# Interface chemistry of a minibinder against a DUF1579 protein

The target is a DUF1579 domain-containing protein from Sphingomonadaceae, and the sequence used may represent a single domain. Its site spans several strands and loops, where a few aromatic and aliphatic side chains lie among many charged and polar ones.

Target sequence: MRYLALLFALVATPALSASTPTDGAAALLAQTAGRWQGELAYRDYQSNSWQALPMTVTIAAQPDQVTTIRTAQFDDGPKTGIVTITTVTMVDPAAATVAYASFRRSRAPDSGSAKIDSVVPGVDAAHWTMVTTERRGDGNDMAQVRETTTRAGDTMTTLKEVNPDGDKQDVWLPRNRSVLRRTGS

Starting minibinder, 70 residues: MKRKKIEKIEGVEFMDWDDDDRFLLRVPPGFEDEVAEKLEEDEELEATVNKLSEDENGVLFLVHIGYYED

Computed backbone of the complex, before any changes:
């Protein structure tokens, strides 16, 4: 649906000076470094509501300026305890991609690569929206997975949506959403 | 395979999965103990069940399968 923008490129030379979809993505992600607290919510389709559990996140930017390490912790209840998920993420600016690998105790690593579809900058590095997509497994089938991350000052929200290959409806379904507030460096 | 077994439990209504082995399961009111017992006693699932919340539509369980190693 975004492929029709080529018609507007014939109108204005100044429009060709606009940033590319990937401009500044690595720097924006690196500047999320710090401590964050909030919740991860899952979409309950039957009640049409969000069902949340608390989470904390620590993000460490790496010296190469394209890699971050994100450690998320969840209290999954008294029988499970604290679950820690560590994700290493690397931006490839030339390919406009984000590669990642996630690690959790007693699991094979989960890895992949997502295309950076867009980065919409705001007034500074603490205000932006980034959209990525990847085709990967979602339960028992394959799906297109879209993540929309919005930073508004000390608030960062990520919405995960899926478009399953098998349902033939070309509809994006919300899966989960995190809402985080920065609590420190 | 393991997901299909859980999908067959009578009375349970699925929320979509975050991943294959950590997910949320909505259980109708009054069936929470029966469903938790079925999940935790199934030797093939190796499930751990924690109650996340409860409302008029039932109980929401956070379920882990196949994650224990001692």
């Amino acid at each position: 649906m975004r492929y029709l923008a080529l018609l507007f490129a014939l109108v204005a030379t100044p429009a060709l000076s606009a940033s590319t979809p990937t401009d500044g993505a690595a720097a924006l992600l690196a500047q999320t470094a710090g401590r964050w607290q909030g919740e991860l919510a899952y979409r309950d389709y039957q009640s049409n509501s969000w069902q949340a559990l608390p989470m904390t996140v620590t993000i460490a930017a790496q010296p190469d300026q394209v890699t971050t390490i994100r450690t998320a912790q969840f209290d999954d209840g008294p029988k499970t305890g604290i679950v820690t998920i560590t994700t290493v993420t690397m931006v490839d600016p030339a390919a406009a991609t984000v590669a990642y690998a996630s690690f959790r105790r007693s699991r094979a690593p989960d890895s992949g690569s997502a295309k950076i579809d867009s980065v919409v900058p705001g007034v500074d590095a603490a205000h932006w929206t980034m959209v990525t997509t990847e085709r990967r497994g979602d339960g028992n089938d394959m799906a297109q997975v879209r993540e929309t991350t919005t930073r508004a000052g000390d608030t960062m929200t990520t919405l995960k949506e899926v478009n399953p290959d098998g349902d033939k409806q070309d509809v994006w379904l919300p899966r989960n959403r995190s809402v985080l507030r920065r609590t420190g460096s | 395979m393991k997901r299909k077994k859980i999908e067959k439990i009578e009375g349970v209504e699925f929320m979509d999965w975050d991943d294959d082995d950590r997910f949320l399961l909505r259980v109708p009111p009054g069936f929470e103990d029966e469903v938790a017992e079925k999940l935790e006693e199934d030797e093939e699932l190796e499930a751990t069940v924690n109650k996340l919340s409860e409302d008029e539509n039932g109980v929401l369980f956070l379920v882990h399968i196949g994650y224990y190693e001692d």

All structures and outcomes here are computed, and none is confirmed by experiment. Each candidate carries replacements in the binder and is compared with the current lead, initially the starting design. Replacements carry forward only when their candidate becomes the lead.

## 1. D16A

Binder loop residue D16 forms a salt bridge with target R175. With alanine, predicted affinity is essentially unchanged. A16 only grazes target Y42, R43 and R175, suggesting that the bridge contributes little.

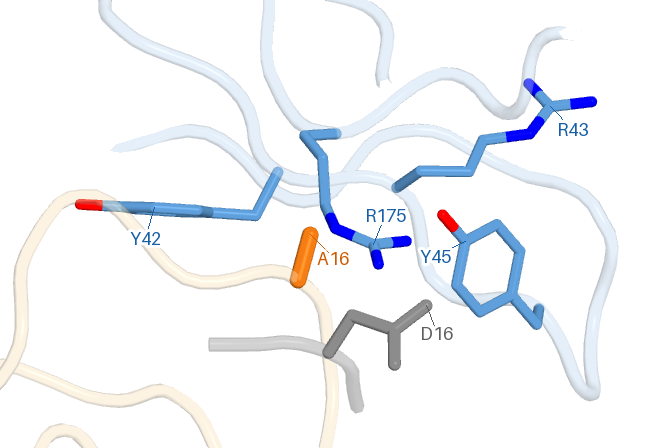
D16A near target Y42, R43, Y45 and R175, with the old side chain gray, the new one orange and target residues blue. Throughout, dashed lines are the polar contacts of just the one model drawn; the text follows the consensus of the predictions, so the two can differ.

## 2. E13N+M15F+L62F

In the binder loop, E13 hydrogen-bonds to target Q46 and M15 rests on target Y42 and D44; L62, in strand 3, meets target D76. The modelled interaction stays about as strong. N13 nearly loses Q46, F15 shifts to target Y45, and F62 adds target Y42 and L53, so gains and losses may cancel.

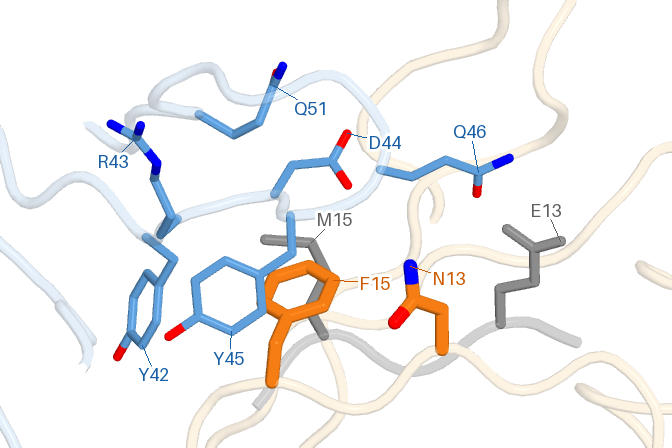
M15F and E13N beside target Y42, D44, Y45 and Q46.

## 3. M15I

Isoleucine replaces the loop methionine lying against target Y42 and D44. The candidate ties with the current lead. I15 keeps both partners, apparently offering nothing extra.

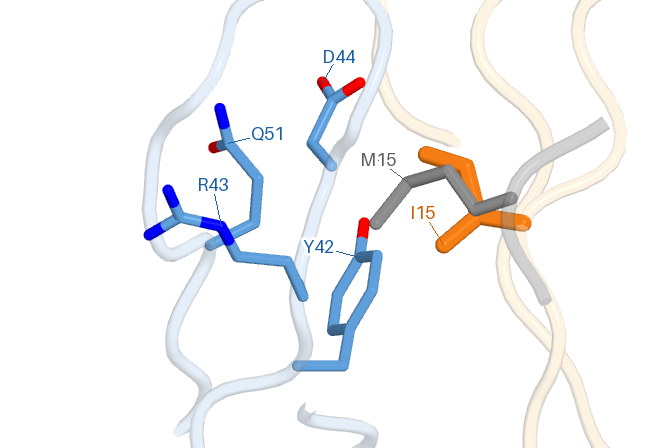
M15I with target Y42, R43, D44 and Q51.

## 4. E13H+I65L

Binder E13 hydrogen-bonds to target Q46, while I65 in strand 3 brushes target R107. The pair is predicted to stabilize the complex, and this candidate becomes the lead. H13 lies against Q46, and the L65 backbone hydrogen-bonds to R107. Leucine may help position the main chain, but either replacement could be responsible.

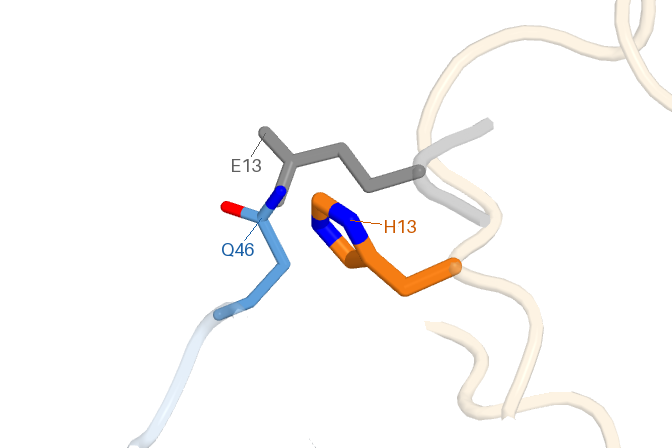
E13H beside target Q46.

## 5. H13Y+N50Y

Binder H13 touches target Q46, and N50 in strand 2 hydrogen-bonds to target T80 and the backbone of D76 and K79. Predicted affinity is far lower. No reliable binding arrangement emerges, leaving new contacts unknown. Tyrosine may be too bulky for the loop that asparagine fits, although H13Y could also contribute.

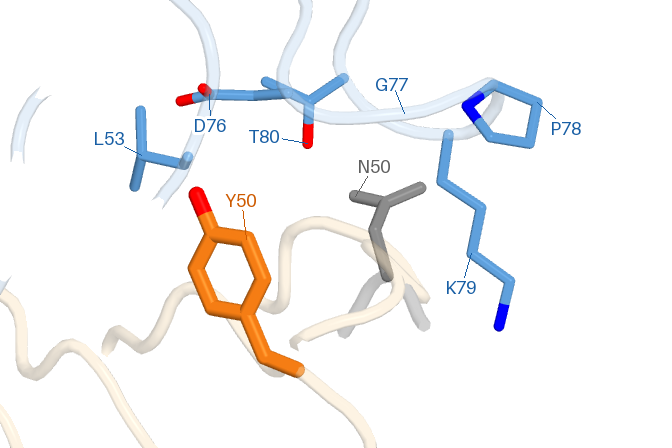
N50Y laid onto the earlier design's pose, near target L53 and D76 through T80.

## 6. D19W+D21Y+R22L

Binder loop residues D19 and D21 form salt bridges with target R104, and D21 also with R107. R22, in strand 1, pairs with target D76 and touches F74. The modelled interaction gets much weaker, and the binder cannot be placed with confidence. Losing several complementary charges together is a plausible cause.

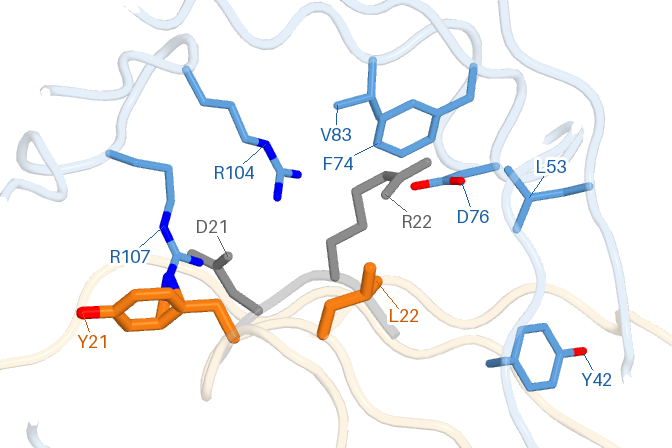
R22L and D21Y with target F74, D76, R104 and R107.

## 7. W17R+D18E+L62I

In the binder loop, W17 has no consistent partner and D18 engages target K160 and N176; strand residue L62 meets target D76. Predicted affinity is higher, and all three replacements carry forward. R17 makes a backbone-to-backbone hydrogen bond with target G139, despite approaching positive R175. E18 both pairs with K160 and lies against it, while I62 retains D76. A better-seated loop may explain the gain.

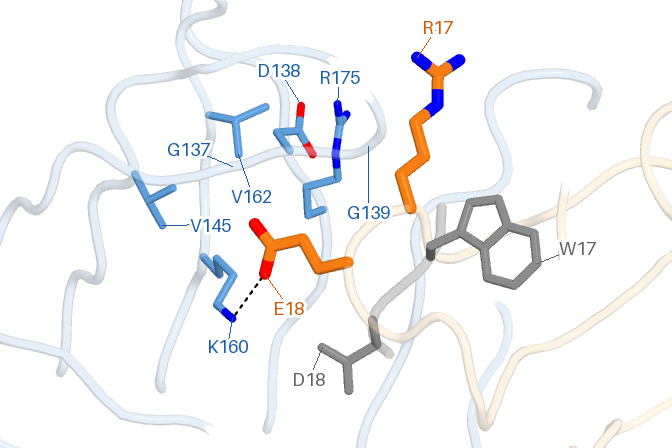
D18E and W17R near target G139, K160 and R175.

## 8. D16E+E18D

In the current lead, D16 touches target Y42 and E18 pairs with target K160. Exchanging the acids leaves predicted affinity about level. E16 reaches target Y45 and R175, while D18 keeps the K160 bridge and adds target N176. Either acid seems workable at position 18 in this setting.

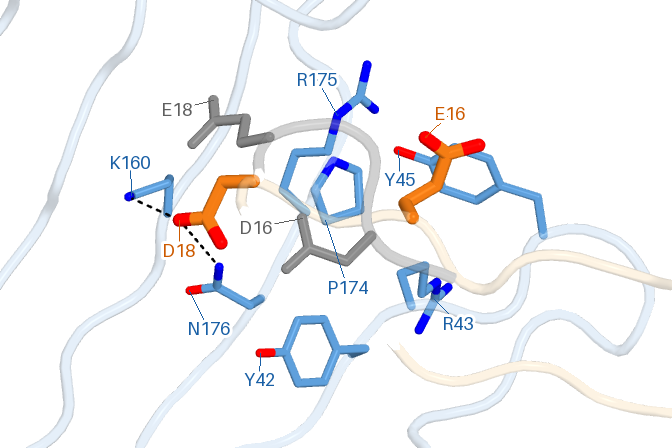
E18D and D16E with target Y45, K160, R175 and N176.

## 9. H13Y+L24I+V63F

Binder H13 contacts target Q46, L24 in strand 1 rests on target Y42 and L53, and V63 in strand 3 has no regular partner. This candidate is far inferior by the score. Y13 only skims target D44, I24 loses L53, and F63 gains no partner. Reduced packing may be responsible, or phenylalanine may disturb the binder's own fold.

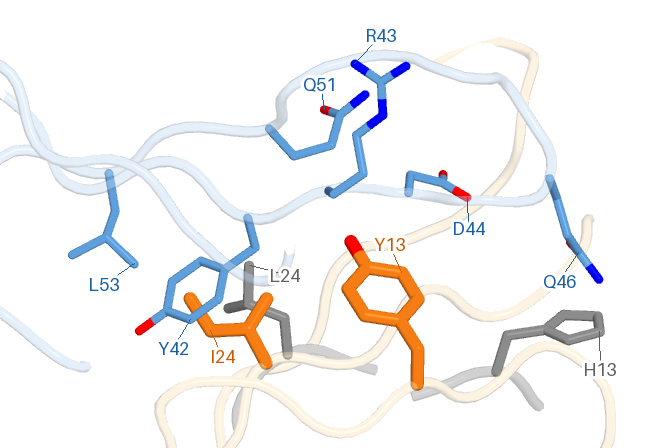
L24I and H13Y near target Y42, D44, Q46 and L53.

## 10. E10A+N50D+G66V

Binder N50 hydrogen-bonds into the target's D76–T80 loop, whereas loop residues E10 and G66 make no lasting contact. The combination is predicted to destabilize the complex greatly. D50 keeps most contacts but loses the bond to the D76 backbone; A10 and V66 remain unengaged. Aspartate lacks the amide's hydrogen donor and brings negative charge near D76, a likely penalty, though losing glycine could also strain the binder.

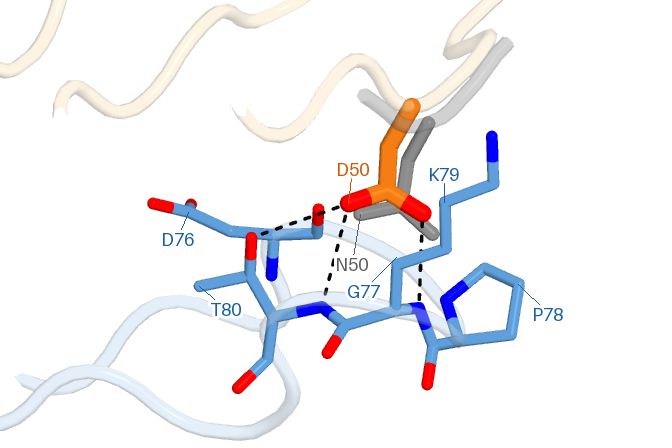
N50D against target D76, G77, P78, K79 and T80.

## 11. M15L

Binder M15 now lies against target D44 and Q51. With leucine the modelled interaction gets stronger, giving a new lead. L15 keeps both partners and adds target Y42. Since isoleucine makes no difference in the starting design, the gain probably reflects shape and surroundings more than hydrophobicity alone.

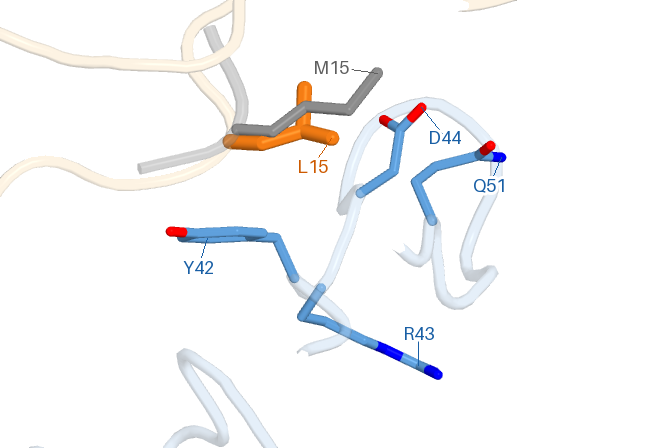
M15L among target Y42, R43, D44 and Q51.

## 12. T48V

Binder T48, in strand 2, leans on target K79. Predicted affinity holds steady, and the lead is unchanged. The similarly shaped valine keeps this contact, so the hydroxyl appears dispensable.

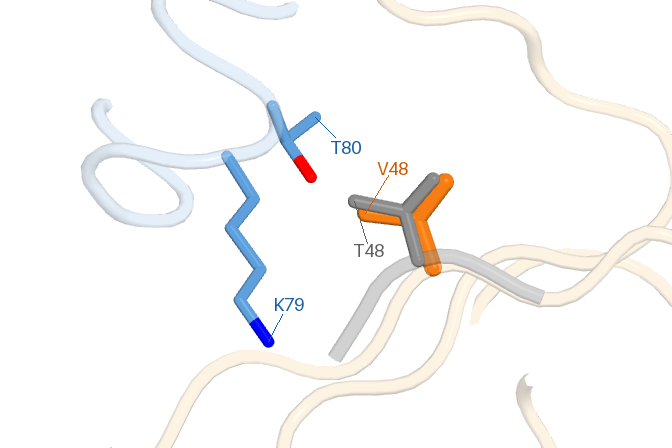
T48V beside target K79 and T80.

## 13. R26G+L60K

Binder R26 in strand 1 forms a salt bridge with target D44, and L60 in strand 3 touches target Q51. The candidate is comparable by the score. G26 loses contact, but K60 pairs with D44 while retaining Q51, possibly supplying the missing charge from another strand.

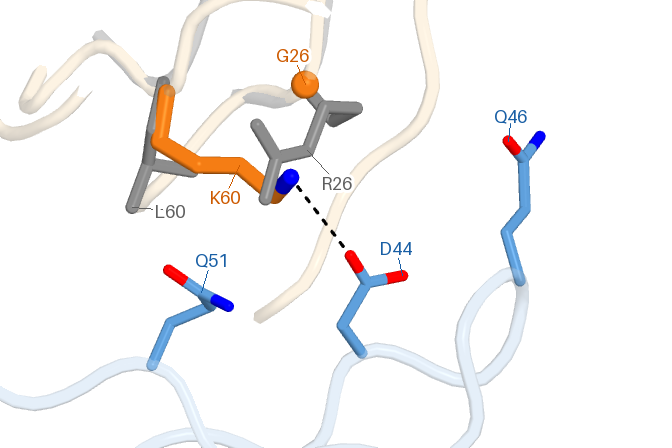
L60K and R26G with target D44, Q46 and Q51.

## 14. K4L+E18M+N57L

Binder K4 in helix 1 grazes target N140, E18 pairs with target K160, and loop residue N57 meets target S47. Predicted affinity is much lower. L4 has no partner and L57 keeps S47, but M18 now lies against target Y42 and L53, and binder R17 loses its bond to target G139. Removing the acid may release the loop and shift the binding arrangement.

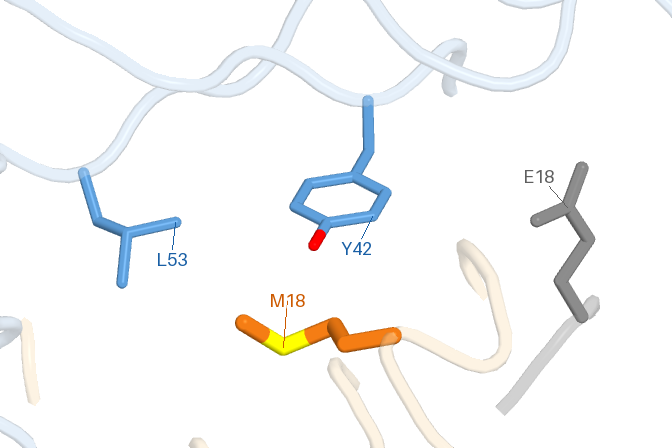
E18M near target Y42 and L53, with the old binder laid onto the new pose.

## 15. E18D+I62V+D70Y

Binder E18 engages target K160, I62 touches target D76, and terminal D70 brushes target R105. The modelled interaction gets weaker. D18 keeps its bridge but sits near negative target D138, V62 retains D76, and Y70 is unengaged. Binder L15 loses target Y42, and R17 loses target G139. These indirect losses may matter, but E18D is tolerated in candidate 8 and cannot simply be blamed.

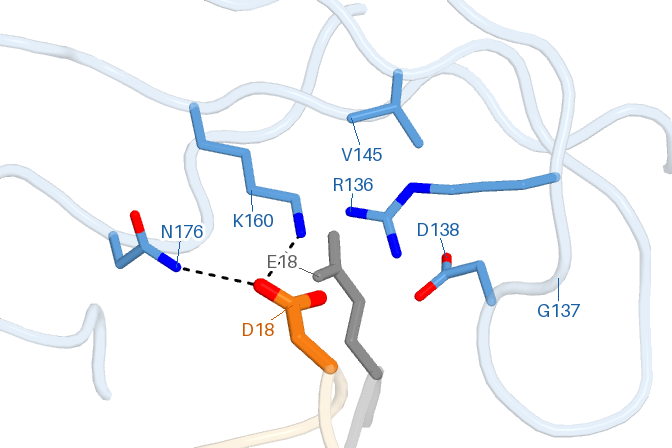
E18D with target D138, K160 and N176.

## 16. T48V+H64N+E69N

Binder T48 touches target K79, and H64 in strand 3 hydrogen-bonds to target D76 while contacting T80 and V83. E69, in the binder's tail, has no persistent partner. The candidate is superior by the score and becomes the lead. V48 adds T80, N64 keeps the D76 bond and T80 contact, and N69 stays free. Because T48V alone is neutral, the gain probably involves the compact N64, the charge removed at 69, or the combination.

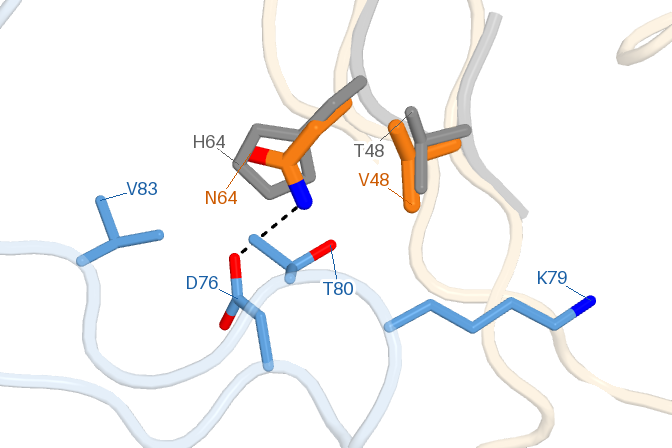
H64N and T48V near target D76, K79, T80 and V83.

## 17. H13R+E18R+N64Y

Binder H13 and N64 hydrogen-bond to target Q46 and D76 respectively, and E18 pairs with target K160. These replacements are predicted to destabilize the complex severely. R13 gains a salt bridge with target D44, but R18 faces positive target R136 and K160, and Y64 loses the D76 bond. Repulsion and lost bonds probably outweigh the new bridge.

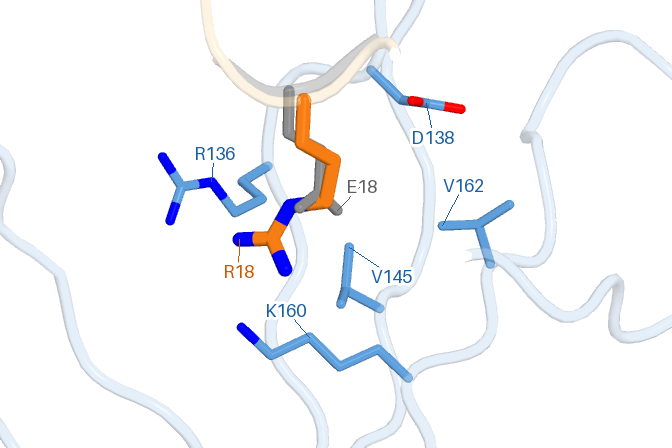
E18R among target R136, D138 and K160.

## The resulting design and the target's preferences

Candidate 16 is the best overall, with far higher predicted affinity than the starting design. It carries E13H+M15L+W17R+D18E+T48V+L62I+H64N+I65L+E69N, and its interface is modelled with confidence.

Final sequence: MKRKKIEKIEGVHFLDREDDDRFLLRVPPGFEDEVAEKLEEDEELEAVVNKLSEDENGVLFIVNLGYYND

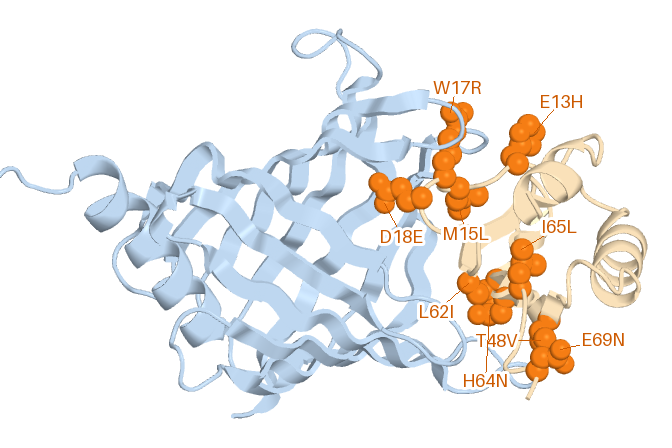
The final complex, with the target pale blue, the binder pale orange and side chains that differ from the start as orange spheres.

The predictions favor aliphatic packing around target Y42 and L53, supplied by leucines at binder positions 15 and 24; M15L is the only gain isolated to one replacement. At the target's D76–T80 loop, they favor compact hydrogen-bonding side chains, namely asparagines at 50 and 64. Binder H13 meets target Q46, while the backbones of 17 and 65 bond to target G139 and R107.

The preferred charges are complementary: binder acids at 18, 19 and 21 face target K160, R104 and R107, and binder R22 faces target D76. A positive partner for target D44 can apparently come from position 26 or 60.

The predictions disfavor combinations that remove the acid at 18, strip the charges from 19, 21 and 22, replace N50, or put tyrosine at 13 or 64. Each warning rests on several simultaneous replacements, so the share of any one residue remains an inference.